The surface covered by this nanobody, on a HEPN domain-containing protein from the TACK group, was mostly helical: a patch of aromatic and aliphatic side chains, bordered by charged and polar residues and a few loops.

Target sequence: MSGERVNVLKRRSEDFLKLAKELIDRKMLDIASFSVHQACQLRIKASLLRLTGSIPRTHGIRELMGLLANSLEEEGFKQLAEDVRDFVKRYRDTLIDVEYSYTESRYGLASLPQSTVNRMVGVAEELFKFLEGAEKYVLG

Starting nanobody: QVQLQESGGGLVQAGGSLRLSCAASGNIDSALLMGWYRQAPGKEREFVAGIYDELIFYADSVKGRFTISRDNAKNTVYLQMNSLKPEDTAVYYCAAIDPSSYSIYWGQGTQVTVSS

This is the structural model for those sequences.
């Protein structure tokens, strides 16, 4: 059950990232930004499921990354946990934008310019690469 | 293949309320991202509200006045529009997006007209 559930989350996260790019091309920036949030959230949850056996209920990207860092540290991967925290610090402003594209965001989707949504996609791509490398290091 | 059928548009005086419905039918394998767009004469189509699973989001211009909801048993999405303004006059389109196939489906639109 565990490997199949992780793969489902990863595939869905990849689908949402690809969807975001398609929606940007169609000028549907509101839904594109939401799709980036879904991609990031699902991808981090896939890593957490693989490492801990459970999926947190939270939707905040930085909170999920914090939980990931804590789990890595508990398993003895201190440097990798610091790398996770450094990722969050490096991309803080864009991750905040990704979080605000979620429900109850104070910014209307019409207030996000295309350049901002493009940056969100870019950070999501970096996140996917980072998490893939982290999983290979831990499990490999 | 997803078909969307909208209903509930009409003419209403400013300050009034309308409730739009959008029923999705067809071959639906996964949860759809559903929502509402609108297009006023001479303007580009703009986002109004969306729902995916338990997640809901709104355009700033309708926050606090409009409520989106979904009946999963019927694959139907609702838009409750309160405190309507003449600026809300538009054709309202239901949209559904299948994240697994990247397919985007549109309804035919329903006219909402808010008179002063």
């Amino acid at each position: 059950m565990s490997g199949e559930r992780v793969n489902v989350l990863k595939r869905r996260s990849e689908d949402f990232l690809k969807l975001a790019k398609e929606l940007i091309d169609r000028k549907m920036l509101d839904i594109a930004s939401f799709s980036v949030h879904q991609a990031c959230q699902l991808r981090i949850k896939a890593s957490l499921l693989r490492l801990t056996g459970s999926i947190p209920r939270t939707h905040g990207i930085r909170e999920l990354m914090g939980l990931l860092a804590n789990s890595l540290e508990e398993e003895g991967f201190k440097q990798l946990a610091e790398d996770v925290r450094d990722f969050v610090k490096r991309y803080r402003d864009t991750l905040i934008d990704v979080e605000y594209s979620y429900t109850e965001s104070r910014y209307g989707l019409a207030s996000l310019p295309q350049s901002t949504v493009n940056r969100m996609v870019g950070v999501a791509e970096e996140l996917f690469k980072f998490l893939e490398g982290a999983e290979k290091y831990v499990l490999g | 293949q997803v078909q969307l059928q909208e209903s509930g548009g009409g003419l209403v005086q400013a300050g009034g309320s309308l409730r739009l419905s959008c029923a999705a039918s067809g071959n639906i394998d996964s949860a759809l991202l559903m929502g509402w767009y609108r297009q006023a004469p001479g303007k580009e189509r703009e986002f109004v509200a969306g729902i995916y699973d338990e997640l809901i989001f709104y355009a700033d211009s309708v926050k606090g006045r409009f409520t989106i909801s979904r009946d999963n048993a019927k694959n139907t999405v609702y838009l409750q529009m309160n405190s309507l303004k003449p600026e809300d006059t538009a054709v309202y389109y239901c949209a559904a997006i299948d994240p697994s196939s990247y397919s985007i489906y549109w309804g035919q639109g329903t006219q909402v007209t808010v008179s002063s």

The structures and binding effects described here, however plausible, were computed and not measured. Numbering is sequential along each chain, not by an antibody scheme. Every swap was made in the binder, and the starting design served as the first running best.

## Tyr52→Arg + Leu55→Gln

In CDR2, Tyr52 lay against the target's Phe16 and Phe34, and Leu55 against its Phe34 and Tyr102. With both swaps applied, predicted binding fell sharply, and the variant was dropped. No reliable pose emerged. Two polar side chains probably made a poor cover for these rings, though neither could be blamed individually.

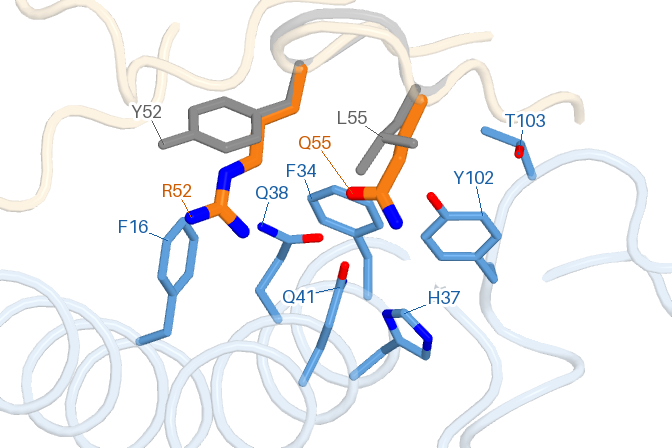
Tyr52→Arg + Leu55→Gln laid onto the earlier pose near the target's Phe16, Phe34 and Tyr102, with old side chains gray, new ones orange and target residues blue. Here and below, any dashes link polar atoms that lie close in one sampled model; some don't hold up in repeat predictions, and the text doesn't count them.

## Leu33→Met

Leu33, in CDR1, rested on the target's Ile31 and Phe34. The model indicated impaired binding, so leucine stayed. The complex could not be placed with confidence. Methionine is also hydrophobic, so its longer, unbranched shape may have been the difficulty.

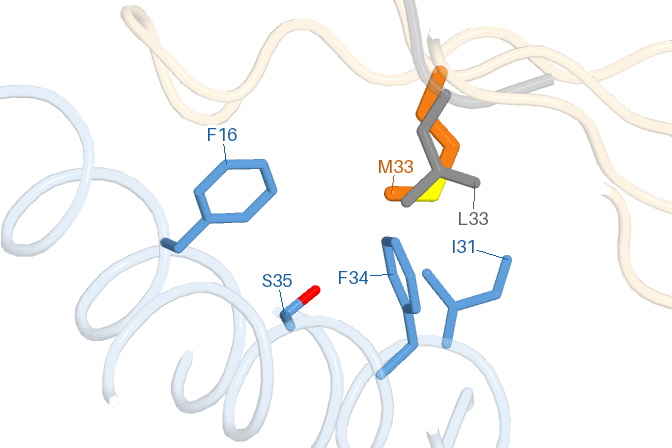
Leu33→Met beside the target's Ile31 and Phe34.

## Ser100→Trp

Ser100, in CDR3, only grazed the target's Asp15. Given tryptophan, the binder was expected to bind far worse, and the swap was discarded. There was no trustworthy pose to inspect, but a position making little contact may still lack room for a bulky ring.

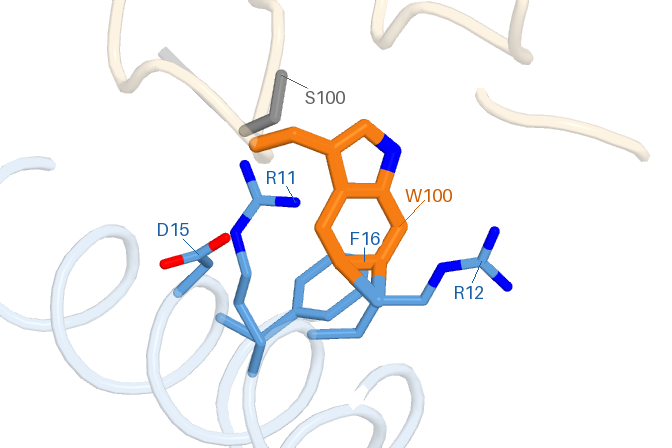
Ser100→Trp near the target's Arg12, Asp15 and Phe16.

## Phe57→Asp

Phe57, in CDR2, covered the target's Ile31 and Phe34. Predicted affinity after the swap was reduced, leaving the running best unchanged. The binder shifted, bringing Asp57 against the target's Phe34, Ser101 and Tyr102. Binder Glu54 gained a hydrogen bond to the target's His59, while Leu55 traded the target's Tyr102 for its His37. These gains apparently did not repay putting a charge on a hydrophobic patch.

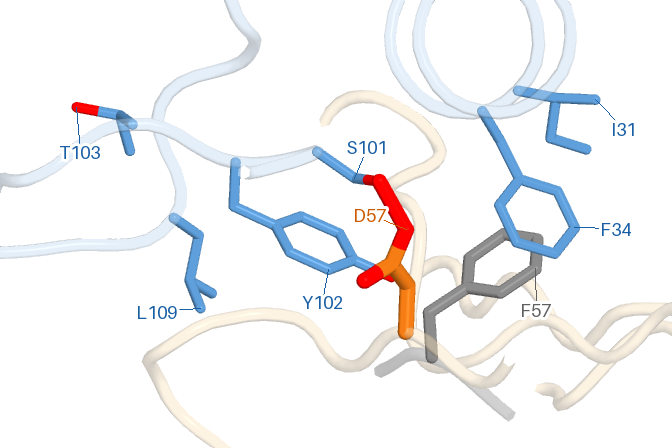
Phe57→Asp with the target's Ile31, Phe34, Ser101 and Tyr102.

## Tyr102→Asp

The binder's own Tyr102, in CDR3, hydrogen-bonded to the target's Asp15 and leaned on its Lys18 and Leu19. With aspartate there, computed binding dropped steeply, and tyrosine was retained. The pose became uncertain. A short acid would probably lose the reach to Leu19 and be repelled by Asp15.

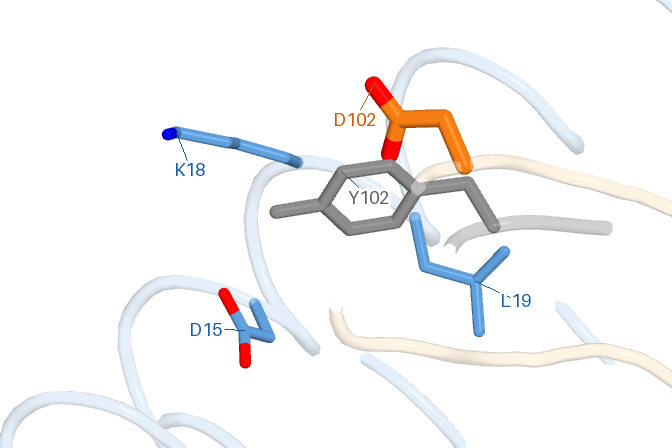
Binder Tyr102→Asp facing the target's Asp15, Lys18 and Leu19.

## Tyr52→Glu + Ser100→Arg

This variant replaced the ring lying on the target's Phe16 and Phe34, along with the serine at the edge of its Asp15. The model reported severely impaired binding and no dependable pose, so neither swap was kept. Losing aromatic packing or crowding position 100 could each have been responsible.

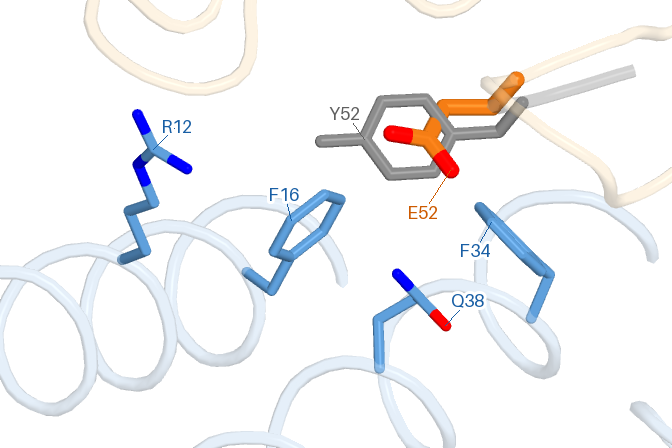
Tyr52→Glu near the target's Phe16, Phe34 and Gln38.

## Phe57→Asp + Tyr102→Glu

Acids replaced the binder rings that met the target's Ile31 and Phe34 at one site and its Asp15, Lys18 and Leu19 at the other. The variant was predicted to bind far worse and was set aside. It found no convincing pose. Asp57 alone had cost less, suggesting that glutamate near the target's Asp15 added to the damage.

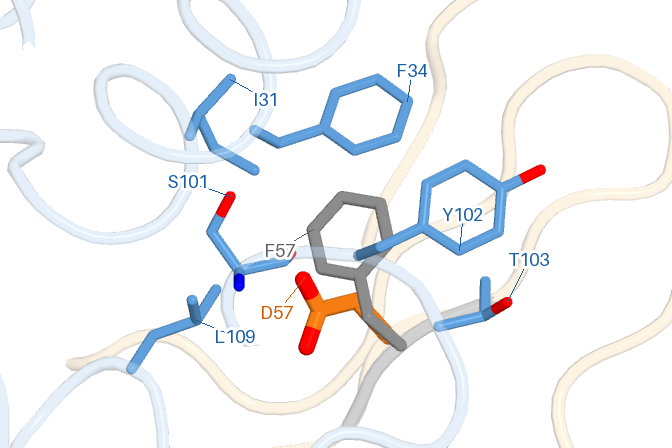
Phe57→Asp laid onto the earlier pose, near the target's Ile31 and Phe34.

## Leu33→Asp + Ile104→Val

Leu33 sat on the target's Ile31 and Phe34, while Ile104, in CDR3, touched its Arg26. Modelled affinity was greatly reduced, and both original residues stayed. No pose was well supported. Burying a carboxylate seemed a likelier cause than trimming one carbon, but the two were not separated.

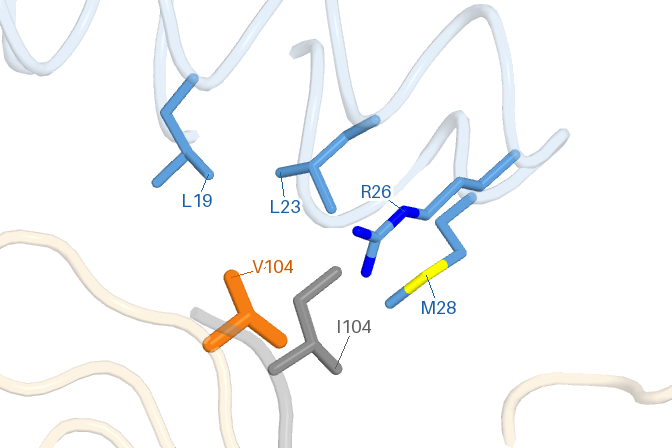
Ile104→Val near the target's Leu23, Arg26 and Met28.

## Ile104→Leu

Here the isoleucine against the target's Arg26 was changed alone. Predicted binding went down, and the swap was not adopted. Leu104 kept that contact and reached the target's Met28, but the binder's Tyr37 and Ile97 both lost touch with the target's Ile31. The different branching may have gained a peripheral contact at the expense of central packing.

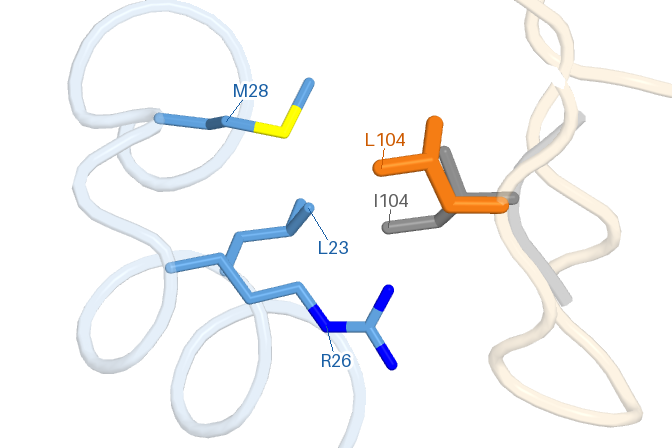
Ile104→Leu with the target's Leu23, Arg26 and Met28.

## Leu55→Asp

Leu55 lay against the target's Phe34 and Tyr102. The model indicated improved binding, and this variant became the running best. Asp55 kept both contacts and added hydrogen bonds to the target's Gln38, His59 and Tyr102, while binder Lys63 bonded to the backbone of the target's Thr103. Leucine had apparently been sitting among polar groups it could not satisfy. The earlier glutamine here had been paired with Tyr52→Arg, so it said little against polarity.

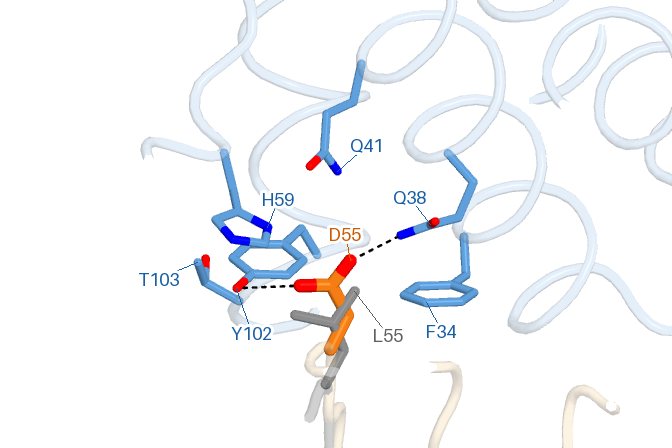
Leu55→Asp among the target's Phe34, Gln38, His59 and Tyr102.

## Phe57→Ile + Tyr102→Arg

Phe57 had covered the target's Ile31 and Phe34, and binder Tyr102 had met its Asp15, Lys18 and Leu19. Given both swaps, the binder was expected to bind far better, and they joined Asp55 in the running best. Ile57 touched the target's Phe34 and Ser101. Arg102 gave up Asp15 but still lay along Lys18 and Leu19, and formed a salt bridge with the target's Glu22. A long, positive side chain plausibly suited this spot where acids had not, although neither swap was tested alone.

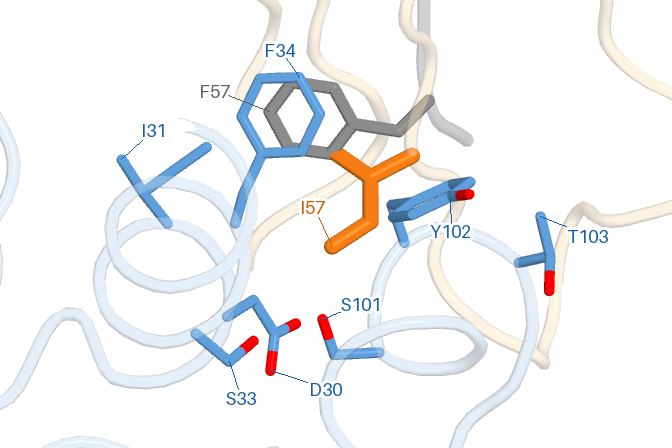
Phe57→Ile near the target's Ile31, Phe34 and Ser101.

## Leu33→Val + Pro99→Leu

Leu33 contacted the target's Ile31 and Phe34, and Pro99, in CDR3, its Phe16. Predicted affinity was essentially unchanged, so the running best stood. Val33 now touched the target's Phe16 instead, and Leu99 spread across its Arg12, Asp15 and Phe16. The larger residue may have compensated for the smaller, or both swaps may have been neutral.

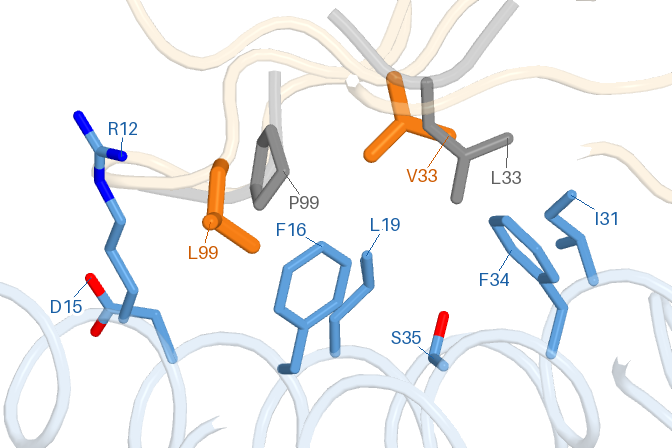
Leu33→Val + Pro99→Leu around the target's Arg12, Asp15, Phe16 and Phe34.

## Asp55→Asn

In the running best, Asp55 touched the target's Phe34 and hydrogen-bonded to its Gln38, Gln41 and His59. With the amide in place, computed binding stayed about flat, and aspartate was retained. Asn55 lost His59 but kept both glutamine bonds and rested against the target's Phe34 and Tyr102. Short reach and hydrogen bonding therefore seemed to matter more than charge.

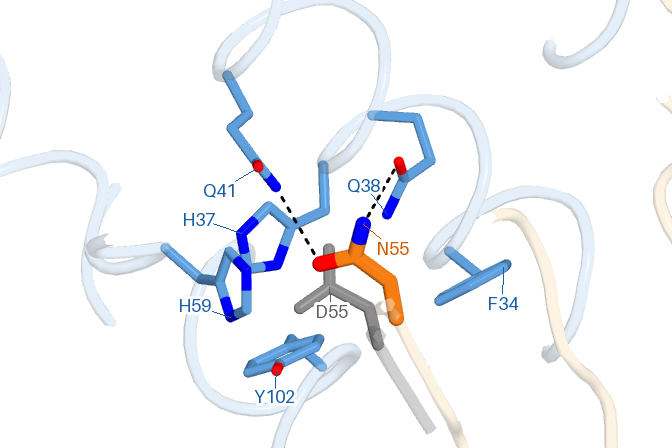
Asp55→Asn among the target's Gln38, Gln41, His59 and Tyr102.

## Leu33→Asp + Ile57→Leu

Both original residues touched the target's Phe34, with Leu33 also on its Ile31 and Ile57 on its Ser101. The model showed heavily impaired binding without a credible pose, and the variant was dropped. Asp33, now present in two poorly scoring variants, was again the likelier culprit, though Leu57 could not be cleared.

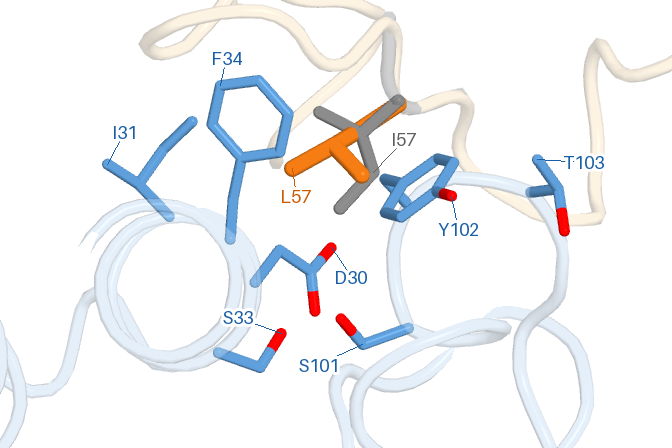
Ile57→Leu laid onto the earlier pose, near the target's Phe34 and Ser101.

## Tyr52→Trp

Tyr52 by now spanned the target's Phe16, Phe34 and Gln38. Given tryptophan, the binder was predicted to bind much worse, so tyrosine stayed. Trp52 held only Phe34, and a gained contact between binder Ile97 and the target's Ile31 did not compensate. Aromatic character alone seemed insufficient, perhaps because the larger ring could not fit between the two phenylalanines.

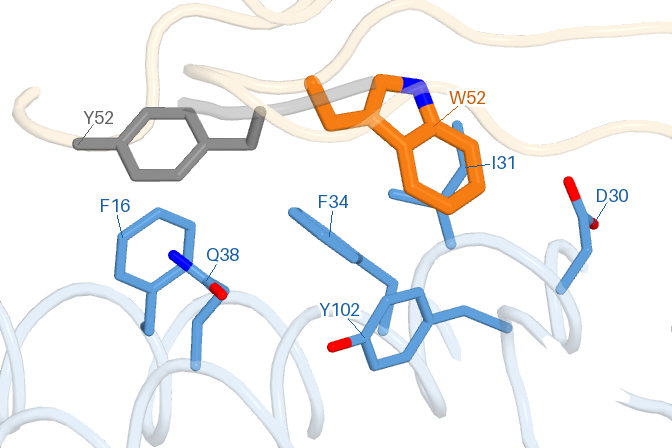
Tyr52→Trp with the target's Phe16, Phe34 and Gln38.

## Leu33→Gln + Glu54→Lys

Leu33 lay on the target's Ile31 and Phe34, while Glu54, in CDR2, just brushed its His59. Modelled affinity was strongly reduced, and neither swap was carried forward. Gln33 touched only the target's Phe16, and Lys54 made no lasting contact. Val33 had shifted similarly without a net penalty, so the contacts alone did not explain the loss; glutamine's polarity or the charge reversal might have.

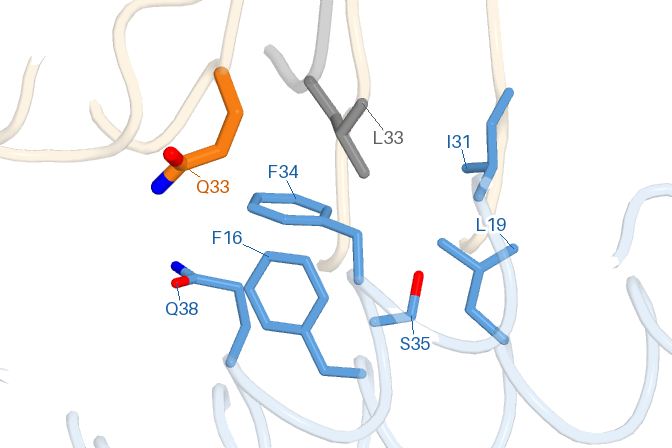
Leu33→Gln near the target's Phe16, Ile31 and Phe34.

## Ser100→Ile + Arg102→Asn

Ser100 skimmed the target's Asp15, and Arg102 ran past its Lys18 and Leu19 to pair with its Glu22. With these swaps, predicted binding fell steeply, and the running best was kept. The pose was unresolved. Asparagine could not form the salt bridge, and isoleucine again enlarged position 100, so both may have contributed.

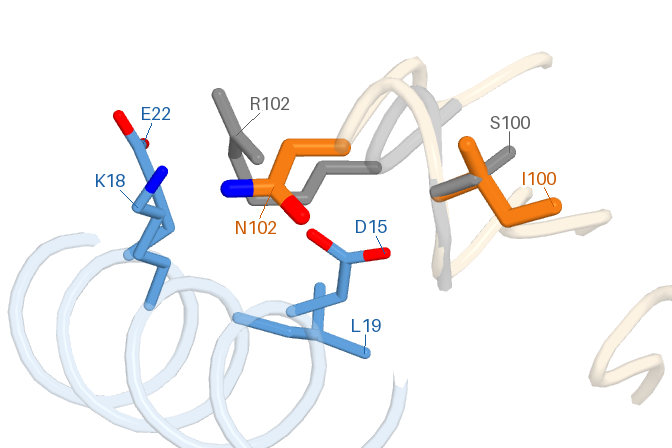
Ser100→Ile + Arg102→Asn near the target's Asp15, Lys18, Leu19 and Glu22.

## Ala31→Asp + Ile104→Tyr

Ala31, in CDR1, had no persistent contact with the target, and Ile104 touched its Arg26. The model indicated improved binding, and both swaps entered the running best. Asp31 also stayed clear of the target, whereas Tyr104 lay against its Glu22, Leu23 and Arg26 and hydrogen-bonded to Glu22. Tyrosine's broad ring and hydroxyl offered the more visible explanation, but an indirect effect of Asp31 remained possible.

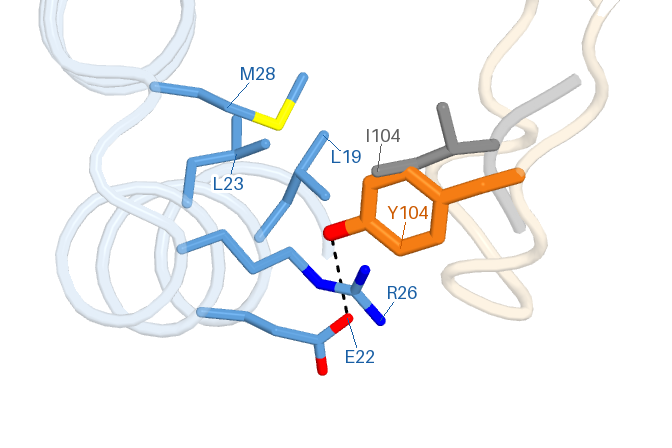
Ile104→Tyr with the target's Glu22, Leu23 and Arg26.

## What the predictions favored

The best design overall carried Ala31→Asp + Leu55→Asp + Phe57→Ile + Tyr102→Arg + Ile104→Tyr. It was predicted to bind far better than the start, with a confidently modelled interface.

Final nanobody: QVQLQESGGGLVQAGGSLRLSCAASGNIDSDLLMGWYRQAPGKEREFVAGIYDEDIIYADSVKGRFTISRDNAKNTVYLQMNSLKPEDTAVYYCAAIDPSSRSYYWGQGTQVTVSS

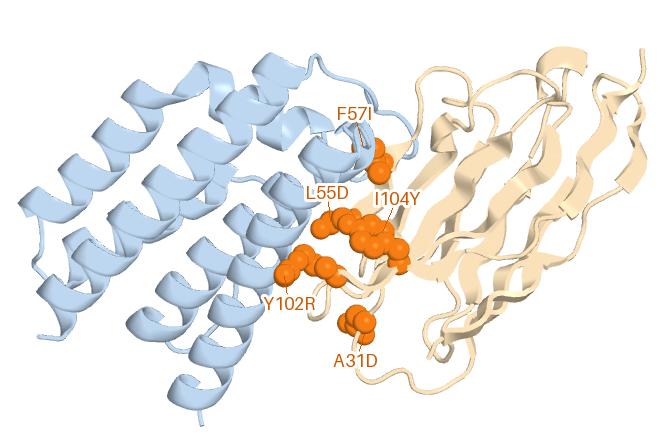
The whole final complex, with the target pale blue, the binder pale orange and side chains that differ from the start as orange spheres.

The predictions favored a closely fitted hydrophobic center over the target's Phe16, Leu19, Ile31 and Phe34, supplied by the binder's Leu33, Tyr52, Ile57, Ile97 and Pro99. Framework residues Tyr37 and Phe47 extended this cover to the target's Met28 and Asp30. Shape seemed to matter, since even methionine at 33 and tryptophan at 52 weakened predicted binding.

At the rim, they favored a short hydrogen-bonding residue at binder position 55, aspartate or asparagine, facing the target's Gln38 and Gln41. On the other side, arginine at 102 and tyrosine at 104 converged on the target's Glu22, although each arrived with a companion swap and Arg102 sat close to the like charge of the target's Lys18.

They disfavored acids at binder positions 57 and 102 and, on the evidence of paired swaps only, polar residues at 33 and charges at 52. Position 100 looked best left small, as every variant that enlarged it was predicted to bind far worse.